# Minibinder substitutions against ribosomal protein eL33

The target was eL33, a protein of the large ribosomal subunit of the archaeon Pyrococcus abyssi. Its binding site lay mostly on β-strands, with contributions from adjoining loops and a helix.

Target sequence: MRIKGVVLSYRRSKENQHTNVMIIKPLNVNSREEASKLIGRLVIWKSPSGKLLKGKIVRVHGTKGAVRARFEKGLPGQALGDYVEII

Starting binder sequence, 93 residues: SPFDGFDFKGLEEEDVKALRAALVYLQLKDVKGAADFLEKYAEEQRKRGYNKAYNALMKYAELFRKAKSREELAKLFFQLLEEYKKVIKEDRQ

This is the structural model for those sequences.
């Protein structure tokens, strides 16, 4: 089942100076327990040009349903506040 | 939730995305995150010459930090949204 999420911020990696870890808020996911069930799922951001940037949910962020997703490439600033699909 | 049902019609997509992010921070009970995000977006708007938008975003970031209830935050977000719709049109003339 596909779930929408909102891109909230970058998270800089210690091993990589480019920001490829993003904080995502999945819609209608409001607890750490619910968020933990999303670990391992694919996350897709579609750029304005139509290209797909892919990432994977790797961990829970906080206690209110947010998650961290690692993307293959860093998302541009225009992705902030945009929707992603979680598959 | 007091943070449901806001109407973003009439705003450019960039503004909708920025205000949506701030709203999601409020939904997460991260008031500091919401205020910090508004200030970052305010600086982007100032760089574009949108000074009334900058002033509105900075004003409401501070009001969010002073709010004492979630009901107050929801009212402030509604006020921000209505003021922003007006001032961004003036800035973009």
């Amino acid at each position: 089942m596909r779930i929408k999420g909102v891109v909230l911020s970058y998270r800089r990696s210690k091993e990589n100076q480019h920001t490829n870890v993003m904080i995502i808020k999945p819609l209608n996911v409001n607890s750490r327990e619910e968020a933990s069930k999303l670990i391992g799922r694919l996350v897709i951001w579609k750029s304005p040009s139509g290209k797909l940037l892919k990432g994977k949910i790797v961990r829970v962020h906080g206690t209110k349903g947010a998650v961290r997703a690692r993307f293959e490439k860093g998302l541009p600033g225009q992705a902030l506040g945009d929707y992603v699909e979680i598959i | 939730s007091p943070f449901d049902g806001f109407d973003f019609k009439g705003l450019e997509e960039e503004d909708v995305k920025a205000l949506r992010a701030a709203l999601v921070y409020l939904q997460l009970k991260d008031v500091k995150g919401a205020a910090d995000f508004l200030e970052k977006y305010a600086e982007e708007q100032r760089k574009r010459g949108y000074n009334k938008a900058y002033n509105a975003l900075m004003k409401y970031a501070e009001l969010f930090r002073k709010a004492k209830s979630r009901e107050e935050l929801a009212k402030l977000f509604f006020q921000l949204l209505e003021e922003y719709k007006k001032v961004i049109k003036e800035d973009r003339q």

The strands presented target V6, V7, L8, S9, K25, G81, D82 and Y83. Target K64, A66 and L80 lay in loops, and Q78 in a helix. The starting minibinder met this surface mainly through helix 1.

All structures and binding effects described here were computed rather than measured, so they remain predictions, however plausible. Each trial was compared with the parent sequence, meaning the best design up to that point, and all substitutions were in the binder.

## Helix 1 against the target's strands

Trial 1 made Y25F in helix 1, where the tyrosine had rested against target L8 and hydrogen-bonded to its backbone. The prediction for Y25F was a much worse binder. The variant could not be placed reliably on the target. Since phenylalanine keeps the ring and lacks only the hydroxyl, that group probably mattered.

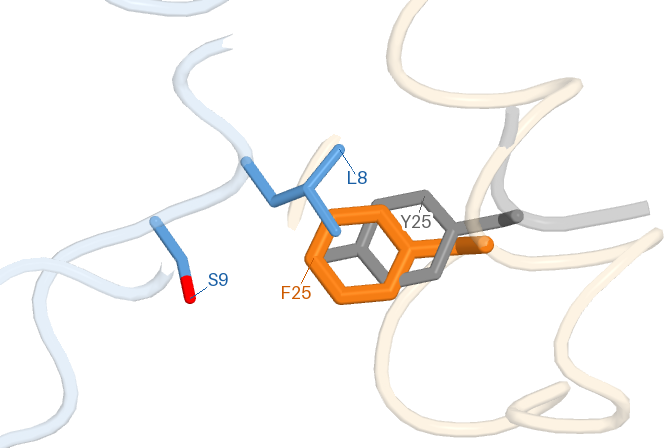
Y25F near target L8 and S9, with the old side chain in gray, the new one in orange and target residues in blue. Each close-up shows one of several predicted models, with close polar atoms joined by dashes; the text goes by what most predictions agree on, which may be fewer bonds.

Trial 2 combined R20Y with Y25N. Binder R20, also in helix 1, had lain against target V6 and Y83 and hydrogen-bonded to Y83 and the G81 backbone, while binder Y25 had held target L8. Modelling placed the pair far below the parent sequence. No dependable binding arrangement emerged, and the effects of the two substitutions could not be separated.

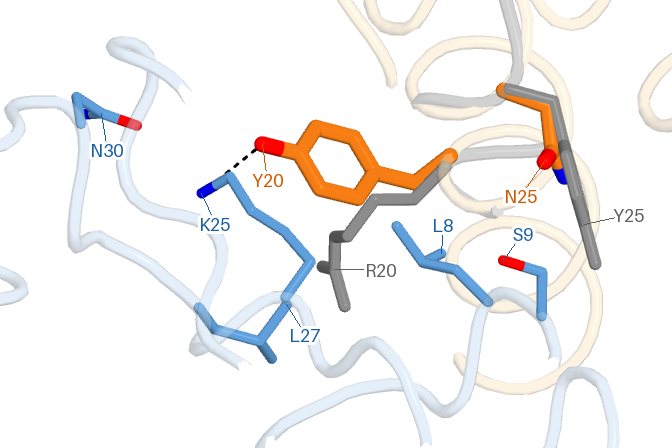
R20Y and Y25N, with the old binder laid onto the new pose, near target L8, S9, K25, L27 and N30.

Trial 3 paired Y25I with L28Q, replacing the tyrosine on target L8 and a helix 1 leucine that had leaned on target K25 and K64. The variant was predicted to bind far less avidly than the parent sequence. Its position on the target was uncertain. Isoleucine lacks tyrosine's reach and hydroxyl, and glutamine is more polar than leucine, so either could have contributed.

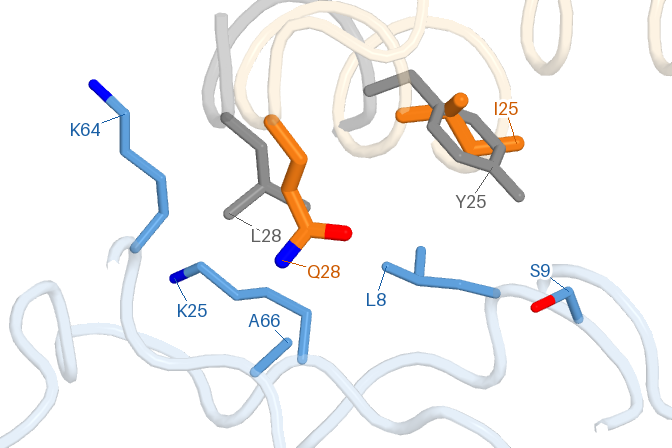
Y25I and L28Q with target L8, S9, K25, K64 and A66.

Trial 4 made R20I alone, removing the arginine that had engaged target V6, G81 and Y83. R20I was a large predicted loss for binding, and no convincing complex formed in the model. Arginine offers a long aliphatic stem for packing and a tip that donates hydrogen bonds. A short, branched hydrocarbon probably could not do both jobs.

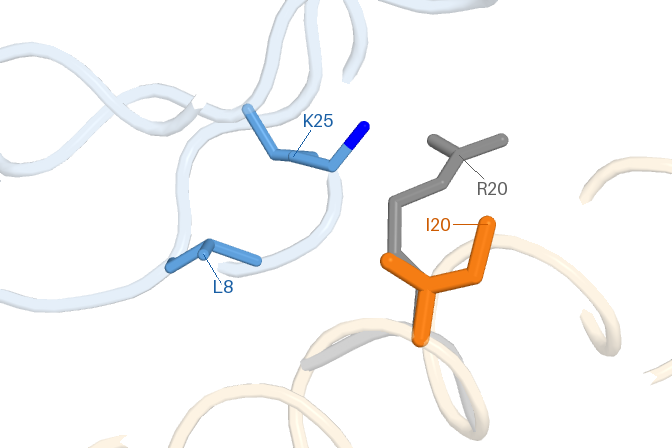
R20I, with the old binder laid onto the new pose, near target L8 and K25.

## Along helix 1 and into helix 2

Trial 5 combined L28M with K40R. The leucine had contacted target K25 and K64, whereas the lysine, in helix 2, had no consistent partner. The prediction was a much better binder, and both substitutions were carried forward. Binder M28 kept the leucine's contacts and added target L8. Binder R40 only grazed target L80, and binder K29 no longer lay closely against target K64. Methionine's longer, flexible chain may have fitted better between the target's leucine and lysine stems, although neither substitution was tested alone.

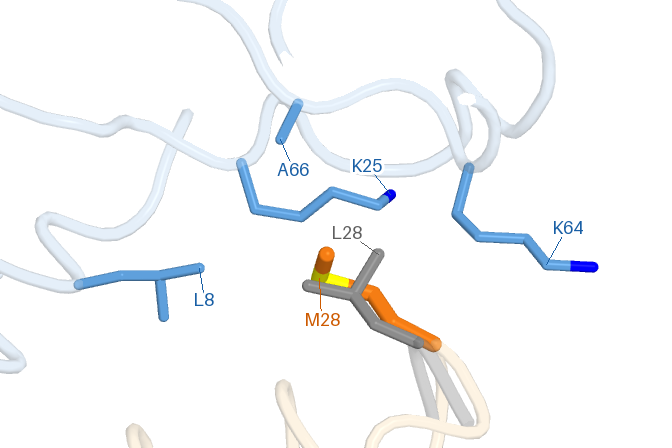
L28M with target L8, K25, K64 and A66.

Trial 6 introduced K9E in a loop, A21V in helix 1 and G33E in helix 2. Of the old residues, only the alanine had consistently reached the target, brushing L8 and G81. Modelling placed the variant above the parent sequence, and all three substitutions were kept. Binder V21 lightly touched target V7, L8 and G81, while neither glutamate made a lasting contact. The valine may have filled a little space, but the contacts did not clearly explain the gain.

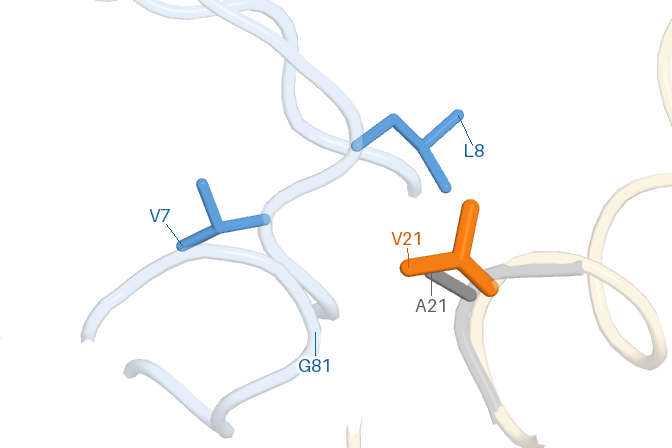
A21V with target V7, L8 and G81.

Trial 7 made K17S, M28Q and D30W. Binder K17, in helix 1, had hydrogen-bonded to the target Q78 backbone and lain across G81 and D82. The methionine had contacted target L8, K25 and K64, and the loop aspartate had no regular partner. The variant was expected to bind far less avidly than the parent sequence. It found no well-defined position, perhaps because two contact points were disturbed together, though the bulky tryptophan could also have played a part.

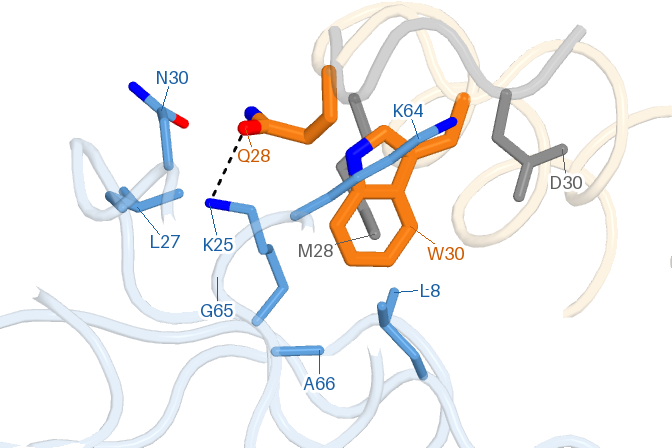
M28Q and D30W with nearby target residues including L8, K25, K64 and A66.

Trial 8 paired K17G with K29T. The first lysine had engaged target Q78, G81 and D82, and the second, in the loop after helix 1, had just skimmed target K64. The pair was a predicted loss for binding. Binder G17 lost the hydrogen bond and only brushed target L80 and G81, while binder T29 stayed in faint contact with K64. Elsewhere, binder V21 settled against target L8, and binder E13 no longer sat near the like-charged target D82. Losing the K17 side chain, along with glycine's tendency to loosen helices, may have outweighed those changes.

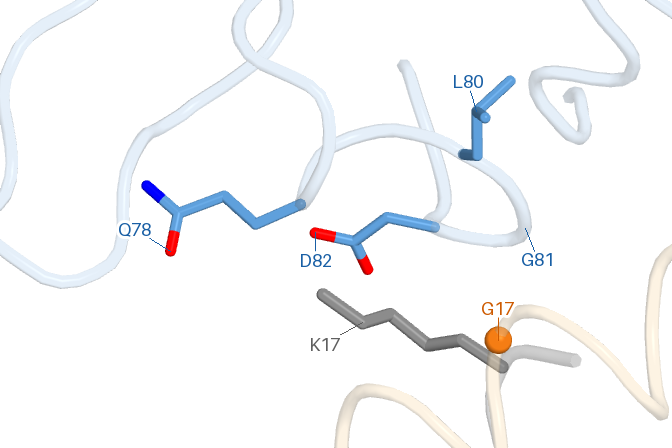
K17G with target Q78, L80, G81 and D82.

## The surface around target G81, Y83 and L8

Trial 9 made R20D, replacing the arginine that had spanned target V6, G81 and Y83. The prediction was a much worse binder, with no trustworthy placement on the target. Aspartate is short and negatively charged, so it probably could neither cover this patch nor donate hydrogen bonds to it.

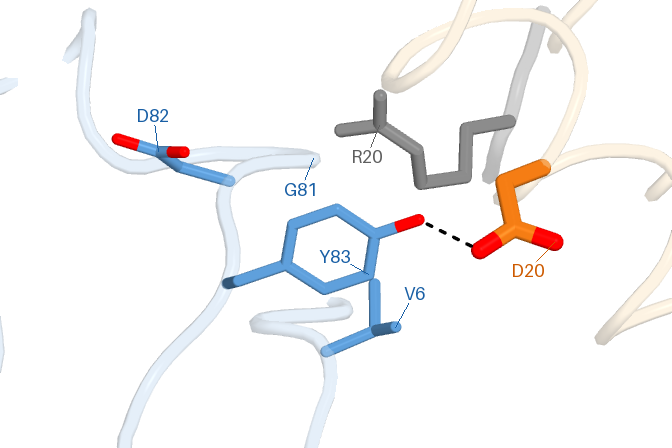
R20D with target V6, G81, D82 and Y83.

Trial 10 made R20W, exchanging the same arginine and its hydrogen bonds to target G81 and Y83 for a large aromatic residue. Modelling placed R20W far below the parent sequence. The binding arrangement was again unresolved. Bulk alone seemed insufficient, perhaps because a rigid ring could not reproduce arginine's flexible reach and polar tip.

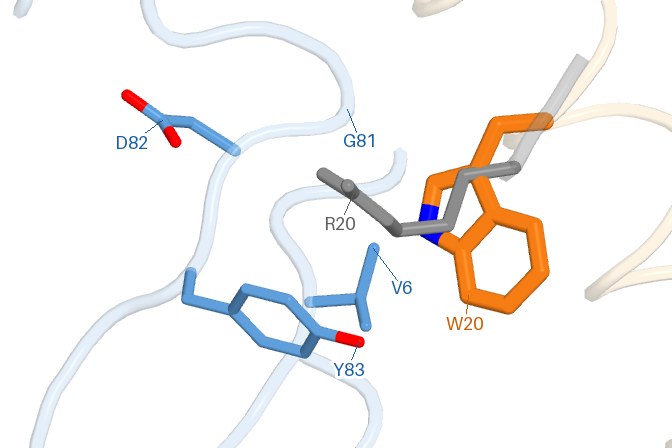
R20W with target V6, G81, D82 and Y83.

Trial 11 combined Y25L with M28Q. Both old residues had rested on target L8, and the methionine also on target K25 and K64. The variant was predicted to bind far less avidly than the parent sequence. It gave no reliable complex, possibly because both sources of packing around L8 were weakened. In this parent sequence, binder Y25 no longer showed its backbone hydrogen bond, so that bond may not have been the whole reason for tyrosine's value.

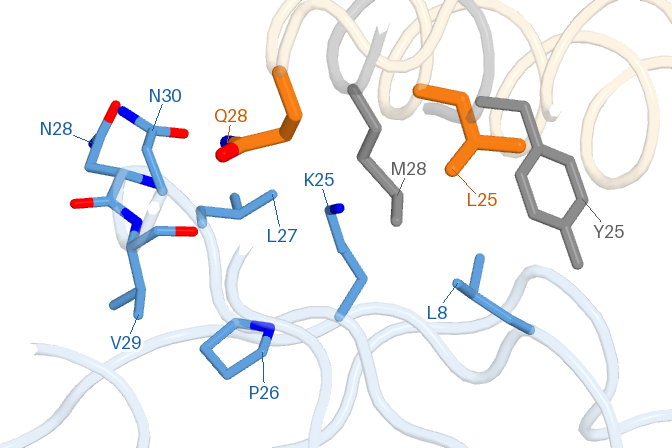
Y25L and M28Q with target L8 and the stretch from K25 to N30.

Trial 12 introduced K17N, R20M and K29D. Binder K17 had contacted target Q78, G81 and D82, binder R20 had held target V6, G81 and Y83, and binder K29 had grazed target K64. The combination was a large predicted loss for binding. The asparagine retained the Q78 hydrogen bond and G81 contact, but the methionine only skimmed the arginine's former partners and made no hydrogen bonds. Salt bridges appeared from binder D29 to target K64 and from binder E33 to target R11. Losing R20 probably outweighed them, as the single substitutions at that position suggested.

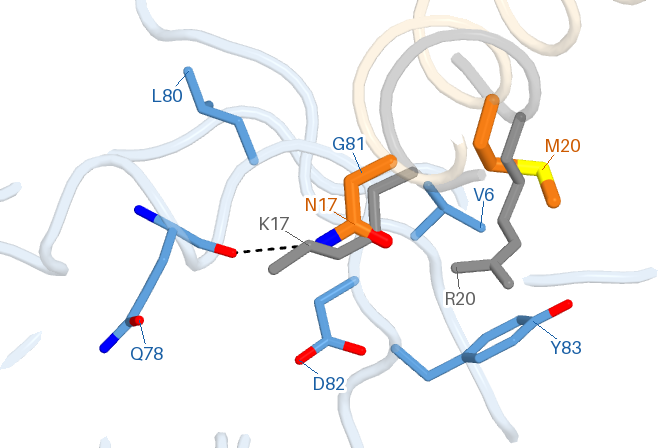
K17N and R20M with target V6, Q78, L80, G81, D82 and Y83.

Trial 13 paired V21L with D30Q. The valine had lightly touched target V7, L8 and G81, and the aspartate had made no persistent contact. The prediction was a much worse binder. Binder L21 pressed against target L80 and G81, while binder Q30 remained unengaged. Binder Y25 lost its packing on target L8, and binder M28 traded packing on target K64 for a backbone hydrogen bond. The larger leucine may have shifted helix 1, gaining local contact at the expense of contacts farther along.

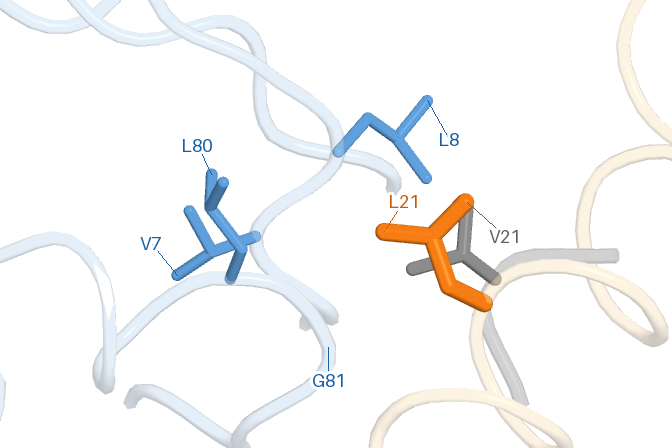
V21L with target V7, L8, L80 and G81.

## The loop facing target K64, and helix 4

Trial 14 made K29E alone, reversing the charge of the loop lysine that had brushed target K64. Modelling placed K29E above the parent sequence, and it was carried forward. Binder E29 formed a salt bridge with target K64. Replacing a pair of neighbouring positive charges with an attractive pair was the likely reason for the gain.

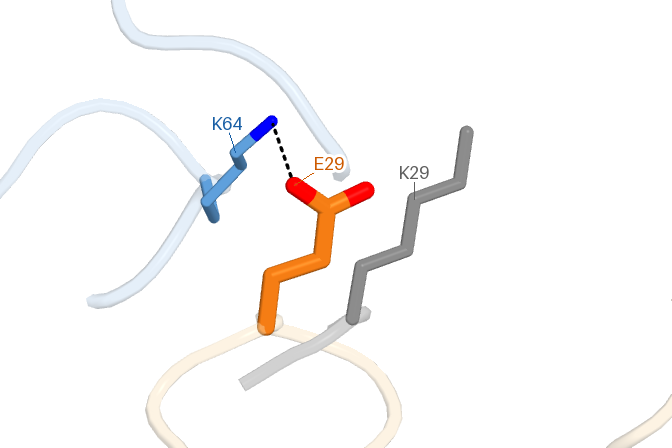
K29E with target K64.

Trial 15 made R92Q in helix 4, where the arginine had no sustained contact with the target. The variant was expected to bind about as well as the parent sequence and was not kept. The glutamine found no partner either, which probably explained the neutral result.

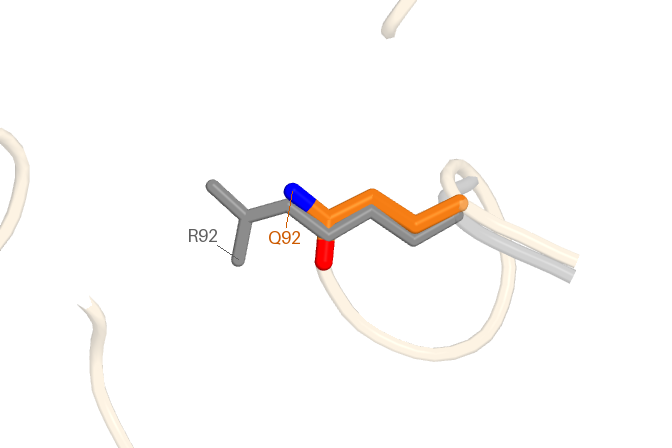
R92Q, with no target residue close enough to be drawn.

## The interface as a whole

The best design came from trial 14 and carried K9E, A21V, L28M, K29E, G33E and K40R. It was predicted to bind far better than the starting design, and its interface was modelled with confidence.

Final binder sequence: SPFDGFDFEGLEEEDVKALRVALVYLQMEDVKEAADFLERYAEEQRKRGYNKAYNALMKYAELFRKAKSREELAKLFFQLLEEYKKVIKEDRQ

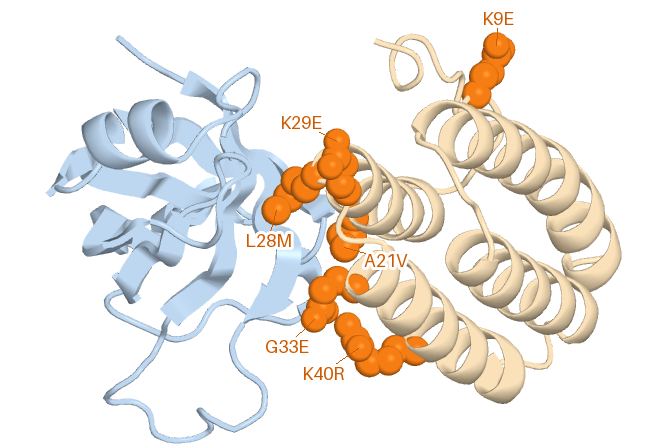
The whole final complex, with the target in pale blue, the binder in pale orange and side chains that differ from the start as orange spheres.

The predictions favored a binder helix laid along the target's strands and anchored by R20 and Y25. Position 20 called for arginine's combination of packing and hydrogen bonding at target V6, G81 and Y83. Position 25 called for tyrosine against target L8, where even phenylalanine fell far short. Binder K17 supported them by reaching the target Q78 backbone, although it was never changed alone. Binder V24 lay against target V6, L8 and K25 and was never varied.

At the end of the helix, the best designs had a flexible, nonpolar methionine at position 28 against target K25 and K64, and the predictions favored glutamate at position 29 to pair with K64. Small side chains, alanine or valine, suited position 21.

The predictions argued most clearly against replacing binder R20 or Y25. Variants with leucine at 21, glutamine at 28 or a shorter residue at 17 also fared poorly, though always alongside other substitutions. New salt bridges at the edge of the site did not rescue a variant that had lost the central arginine.